An antibody Fv against a Streptomyces hotdog domain

A histidine on an exposed strand, with a glutamate two places before it and a tyrosine and an aspartate just beyond, marked the site addressed here. It belonged to an AfsA-related hotdog domain-containing protein from an unclassified Streptomyces, and the binder was an antibody Fv.

The target sequence: MGRLSPTDVVLSPTTTPNTWQLRVDTRHPVLFDHPVDHAPGMLLAEAARQAAIAATGTTTPLIPTEIHSTYDHYVELDTPCHIHARPLPTTTPHHHVDITATQNGKEMFHTTLTTTPLP

The starting heavy and light chains: VH: EVQLQQSGPELVKPGASVKMSCKASGYTDDYYYLNWVKQSHGKSLEWIGRITNYTGSIFYNQKFKGKATLTVDKSSRTAHMELRSLTSADSALYFCVRWELLFGTYKFYWGQGTTVTVSS VL: DILLTQSPAILSVSPGERVSFSCRASQSVMSQLHWYQQRTNGSPRLVIKYPSKLDSGIPSRFSGSGSGTDFTLSINSVESEDIADYYCQQSQISPFTFGGGTKLEIK

Residues are numbered sequentially along each chain, without an antibody numbering scheme. All structures and binding effects here were computed, and would need confirming by experiment.

At the start, the light chain lay along the target from Glu66 to Asp72, with backbone hydrogen bonds to Tyr71. The heavy chain covered the neighbouring strands and shared target His68 with the light chain.

The first round combined heavy Leu102Val/Gly104Pro with light Phe96Leu. The leucine had rested on target Leu88 and the phenylalanine on Thr70, while the glycine had no steady partner. The set was predicted to impair binding. No reliable pose emerged; proline may have restricted the loop, but the three effects could not be separated.

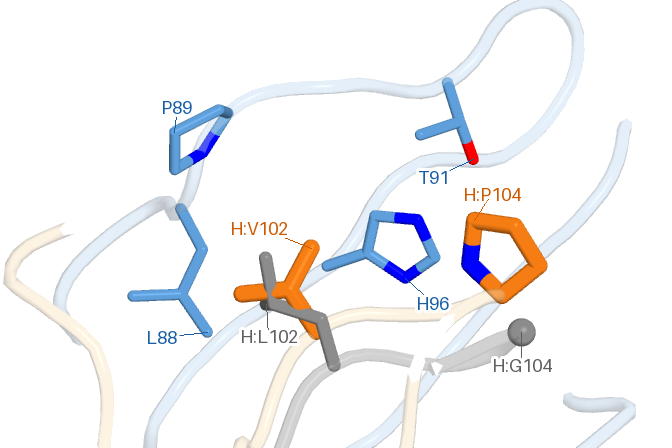
Heavy Leu102Val/Gly104Pro near target Leu88, Pro89, Thr91 and His96, with old side chains gray, new ones orange and target residues blue. Here and below, any dashes link polar atoms that lie close in one sampled model; the text follows the consensus of the predictions, so the two can differ.

Light Ser91Thr added a methyl group to a residue that had just brushed target Ser69 and Thr70. The modelled interaction got much weaker, and the complex could not be placed with confidence. Branching so near the backbone may have disturbed the light CDR3 loop.

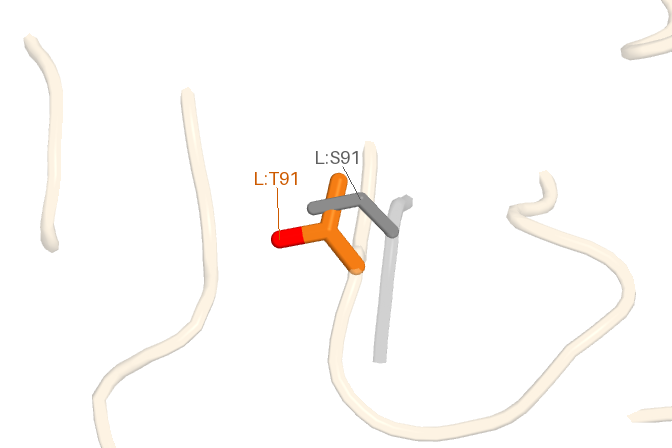
Light Ser91Thr, with no target residue close enough to be drawn.

Two places along, light Ile93Met replaced a side chain that grazed target Tyr71. This was predicted to weaken binding. The pose became uncertain, and so faint an original contact did not explain the loss.

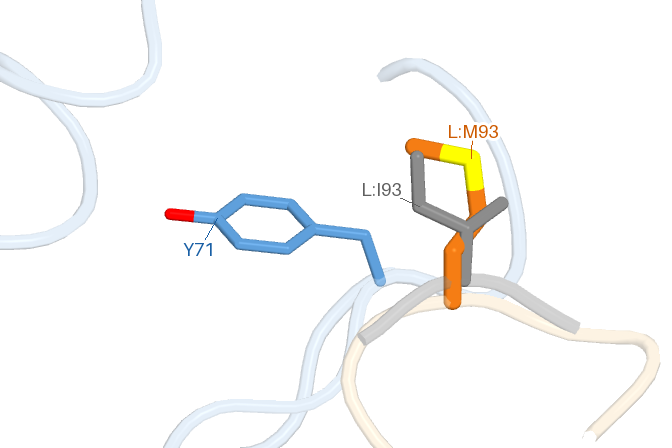
Light Ile93Met beside target Tyr71.

Round four brought heavy Tyr33Ile/Leu102Val/Tyr106Met. Each tyrosine had lain against a target histidine and hydrogen-bonded to it, Tyr33 with His110 and Tyr106 with His68, and the leucine had met Leu88. Together the mutations were predicted to improve binding greatly, and all three were carried forward.

The pose shifted. Heavy Ile33 only skimmed His110 and Val102 had no steady contact, but Met106 lay across target His68 and Thr112 and made a backbone hydrogen bond to Glu66. Heavy Trp99 reached His68, and heavy Leu101 settled on His96 and Thr112. Meanwhile heavy Phe59 left target Glu107, and heavy Phe103 left Glu66 and His96. Smaller or more flexible side chains plausibly let the heavy CDR3 loop fit the sheet better, though no single mutation could be credited.

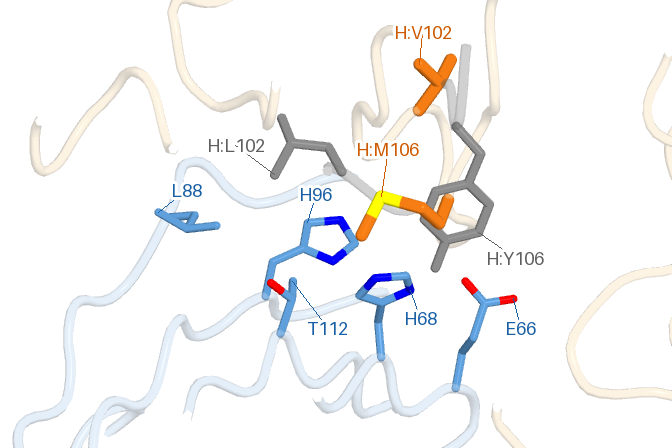
Heavy Tyr106Met/Leu102Val among target Glu66, His68, Leu88, His96 and Thr112.

On that new background came heavy Thr55Val/Ser57Arg/Phe103Tyr. The threonine had faintly touched target Arg86 and Asp98, the serine had skimmed Glu107, and the phenylalanine now leaned on Thr91. Binding was predicted to weaken sharply. With no dependable pose, there was no evidence that the arginine paired with the nearby glutamate.

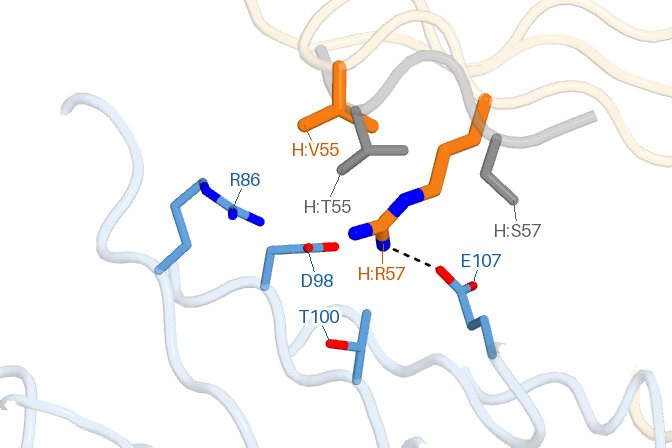
Heavy Ser57Arg/Thr55Val near target Arg86, Asp98, Thr100 and Glu107.

Round six joined heavy Tyr31Arg/Phe59Trp to light Phe96Trp. The old rings had covered target Leu88 and Pro89, Asp72, and Thr70, respectively. The modelled interaction became far weaker, and its geometry was unresolved. A charge beside a nonpolar patch could have been responsible, as could either larger ring.

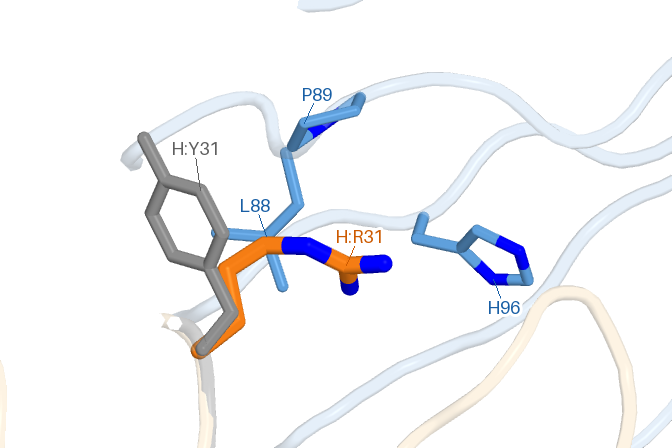
Heavy Tyr31Arg, laid onto the earlier design's pose, near target Leu88, Pro89 and His96.

Heavy Trp99Tyr then exchanged the ring resting on target His68 for a smaller one. That alone was predicted to impair binding severely, leaving no trustworthy pose. The broad indole probably covered the histidine, or supported its own loop, in a way tyrosine could not.

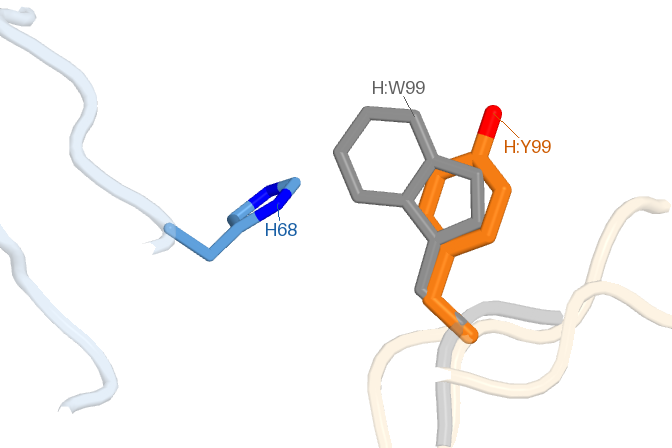
Heavy Trp99Tyr, laid onto the earlier design's pose, beside target His68.

In round eight, heavy Phe103Gly removed the side chain that leaned on target Thr91. The mutation was predicted to strengthen binding and joined the best design so far. Glycine made only glancing contact with Thr91 and His94, while heavy Phe59 regained target Glu107. A bulky ring at this loop tip may have cost more in fit than its contact repaid.

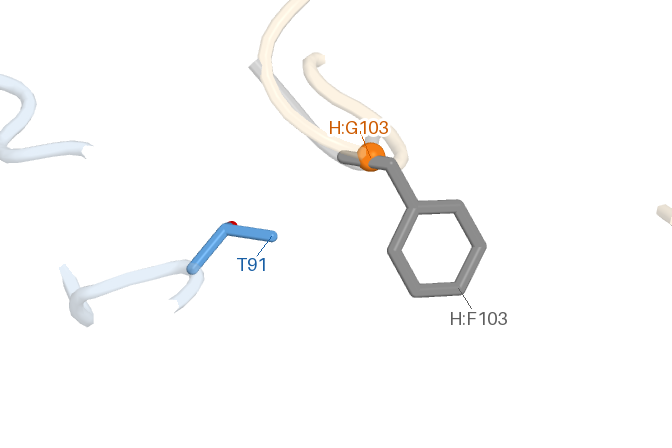
Heavy Phe103Gly beside target Thr91.

Next, heavy Tyr54Asp was combined with light Ser91Tyr/Gln92Phe. The tyrosine had lain against target Arg86 and Asp98, hydrogen-bonding to the latter. The serine had a backbone hydrogen bond to Thr70, and the glutamine held Tyr71 by both backbone bonding and packing. The modelled interaction got much weaker.

Yet new contacts formed. Heavy Asp54 made a salt bridge with Arg86, light Tyr91 met His68 and Thr70, and light Phe92 kept its hold on Tyr71 while reaching Tyr74. These gains perhaps failed to repay the lost hydrogen bonds, including one from heavy Thr105 to target Glu66. Placing an aspartate near target Asp98 may also have been costly.

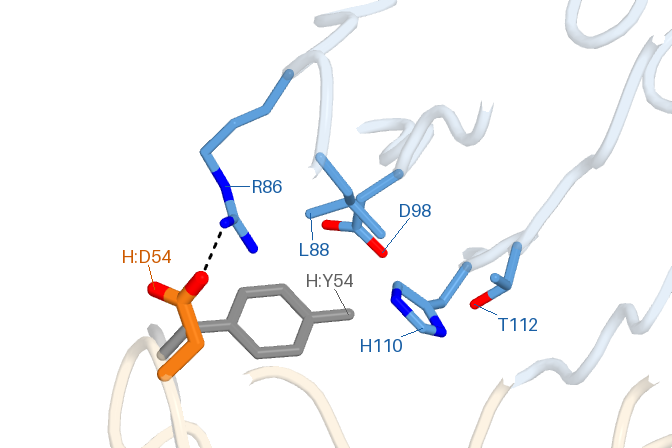
Heavy Tyr54Asp among target Arg86, Leu88, Asp98, His110 and Thr112.

Round ten paired heavy Phe59Lys with light Gln92Thr/Ile93Phe. The phenylalanine had spanned target Asp72 and Glu107, the glutamine had held Tyr71, and the isoleucine had grazed it. A large loss of binding was predicted, without a credible pose. Lysine looked complementary to the two acids, but any benefit may have been swamped by altering the loop that paired with Tyr71.

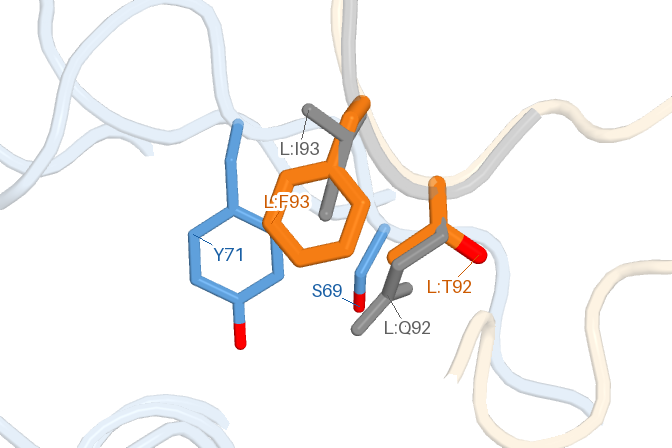
Light Gln92Thr/Ile93Phe near target Ser69 and Tyr71.

Light Ser94Gly changed a residue that bonded backbone to backbone with target Tyr71, and also touched and hydrogen-bonded to Asp72. It was predicted to impair binding. The backbone bond survived, but the Asp72 contacts vanished, and at target Glu107 a salt bridge from heavy Arg50 replaced the contact from heavy Phe59. The serine hydroxyl therefore seemed useful, although glycine's flexibility could also have mattered.

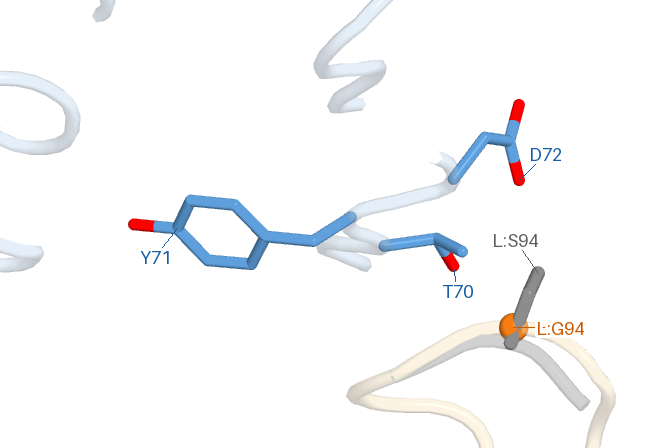
Light Ser94Gly beside target Thr70, Tyr71 and Asp72.

Heavy Phe59His put a polar ring in place of the one spanning target Asp72 and Glu107. Predicted binding was essentially unchanged, and phenylalanine stayed. Histidine kept both contacts and added a hydrogen bond to Glu107, while heavy Phe108 reached target His68. The new bond may only have offset the cost of shedding water.

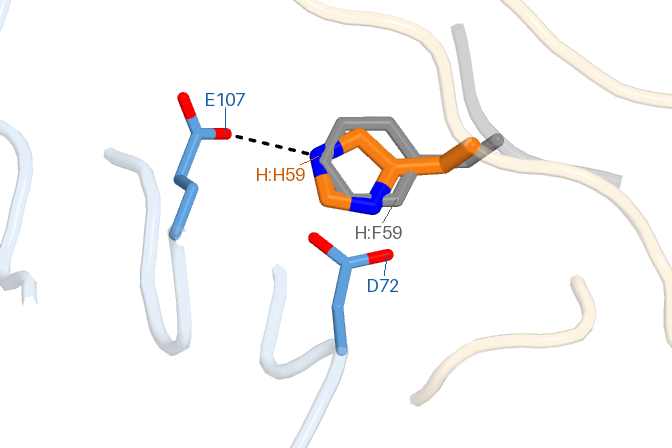
Heavy Phe59His beside target Asp72 and Glu107.

In round thirteen, heavy Thr105Asn replaced a hydrogen-bond partner of target Glu66 with another polar residue. The modelled interaction weakened greatly. Asparagine hardly reached the glutamate, and a new salt bridge from light Lys49 to Glu66 did not compensate. Polarity alone was apparently insufficient without threonine's geometry.

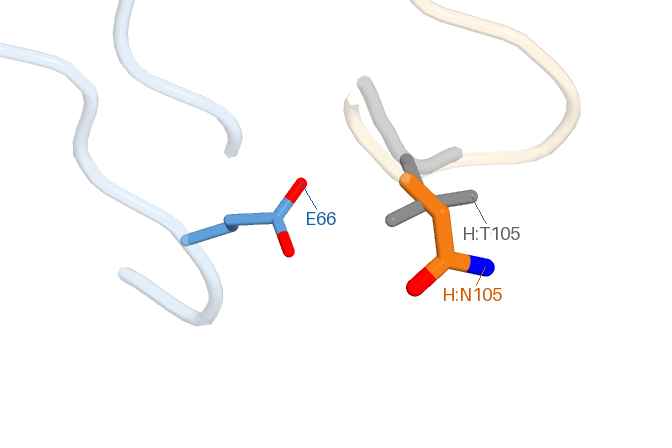
Heavy Thr105Asn beside target Glu66.

Heavy Tyr54Arg/Leu101His/Met106Thr followed. The tyrosine had engaged target Arg86 and Asp98, the leucine His96 and Thr112, and the methionine Glu66, His68 and Thr112. The trio was predicted to impair binding badly and yielded no convincing pose. Repulsion from Arg86 and reduced nonpolar cover over Thr112 were both plausible causes.

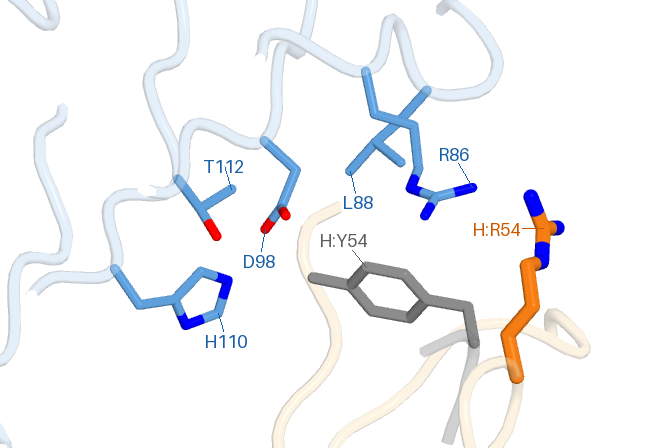
Heavy Tyr54Arg, laid onto the earlier design's pose, among target Arg86, Leu88, Asp98, His110 and Thr112.

Heavy Thr105Leu returned to the threonine bonded to target Glu66, this time with a nonpolar side chain. Binding was predicted to weaken substantially. Leucine scarcely met the glutamate, light Lys49 again bridged to it, and light Tyr50 no longer rested on target His68. Since asparagine had also lost the hydrogen bond, a precisely placed hydroxyl was the likeliest requirement.

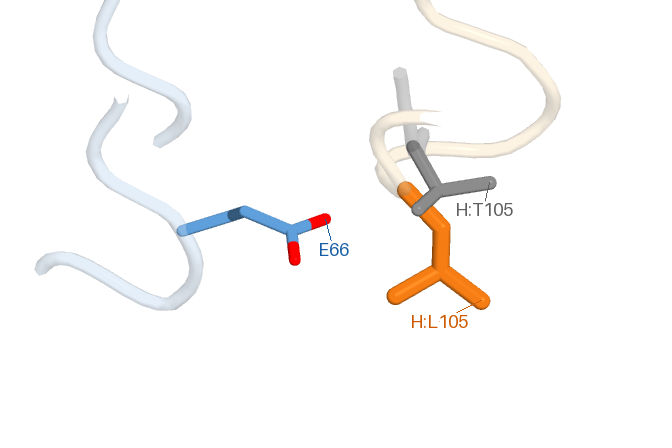
Heavy Thr105Leu beside target Glu66.

Round sixteen combined heavy Tyr31Leu/Phe59Arg with light Tyr50Ala. The heavy tyrosine had covered target Leu88 and Pro89, and the phenylalanine Asp72 and Glu107. The light tyrosine had lain against Glu66 and His68, hydrogen-bonding to the histidine. The modelled interaction got far weaker, with no settled pose. Removing three rings probably sacrificed too much contact surface, though their shares were unknown.

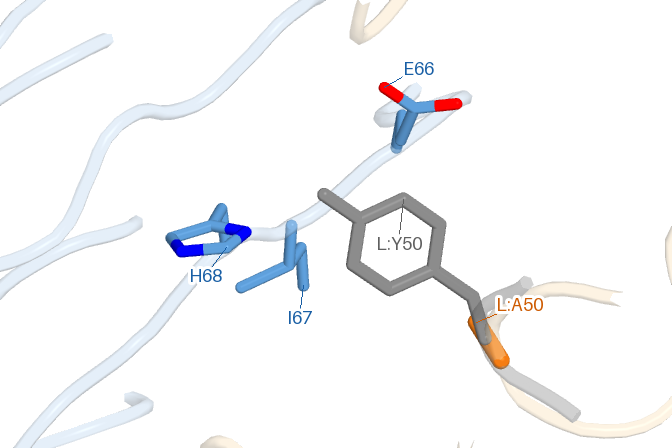
Light Tyr50Ala, laid onto the earlier design's pose, near target Glu66, Ile67 and His68.

Heavy Gly103Ser added a small side chain where glycine skimmed target Thr91 and His94. It made no appreciable difference to predicted binding, and glycine was retained. Serine made the same faint contacts, suggesting that small size mattered more here than glycine's special flexibility.

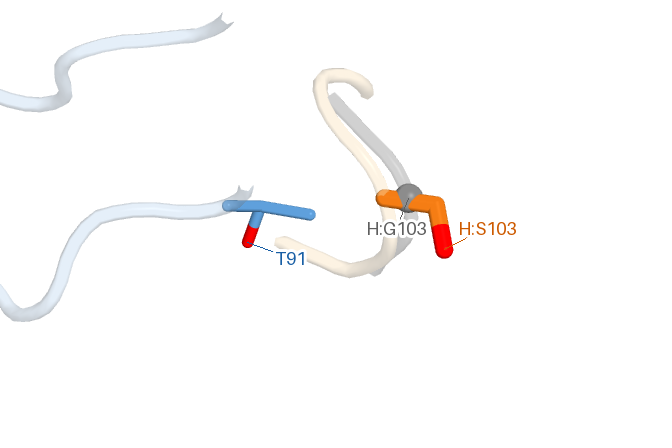
Heavy Gly103Ser beside target Thr91.

The best design overall was thus the one from round eight, carrying heavy Tyr33Ile/Leu102Val/Phe103Gly/Tyr106Met and the original light chain. It was predicted to bind far better than the start, with moderate confidence in the modelled interface.

Its sequences: VH: EVQLQQSGPELVKPGASVKMSCKASGYTDDYYILNWVKQSHGKSLEWIGRITNYTGSIFYNQKFKGKATLTVDKSSRTAHMELRSLTSADSALYFCVRWELVGGTMKFYWGQGTTVTVSS VL: DILLTQSPAILSVSPGERVSFSCRASQSVMSQLHWYQQRTNGSPRLVIKYPSKLDSGIPSRFSGSGSGTDFTLSINSVESEDIADYYCQQSQISPFTFGGGTKLEIK

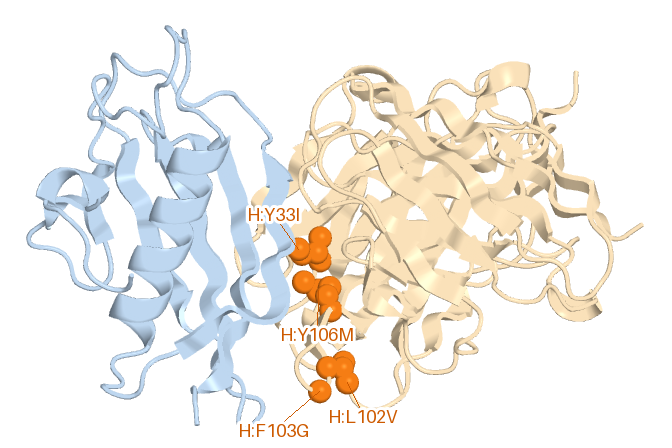
The whole final complex, with the target pale blue, the binder pale orange and the side chains that differ from the start as orange spheres.

What the predictions favored, then, was a binder that enclosed target His68 with heavy Trp99, heavy Met106 and light Tyr50, and extended nonpolar cover to His96 and Thr112 through heavy Leu101. Target Glu66 was best served by the hydroxyl of heavy Thr105, alongside a salt bridge from light Lys53. Further along, the models favored backbone pairing of light Gln92 and Ser94 with target Tyr71, a small serine at light 91, and the Ser94 hydroxyl and heavy Arg50 facing Asp72.

Heavy 59 accepted phenylalanine or histidine, and heavy 103 did best with glycine or serine. The tyrosines at heavy 31 and 54 looked worth keeping, although they were only changed alongside other residues. The predictions argued against bulk at heavy 103, a smaller ring at heavy 99, replacing heavy Thr105, disturbing the light CDR3 loop, and counting on a new salt bridge to make up for a lost hydrogen bond.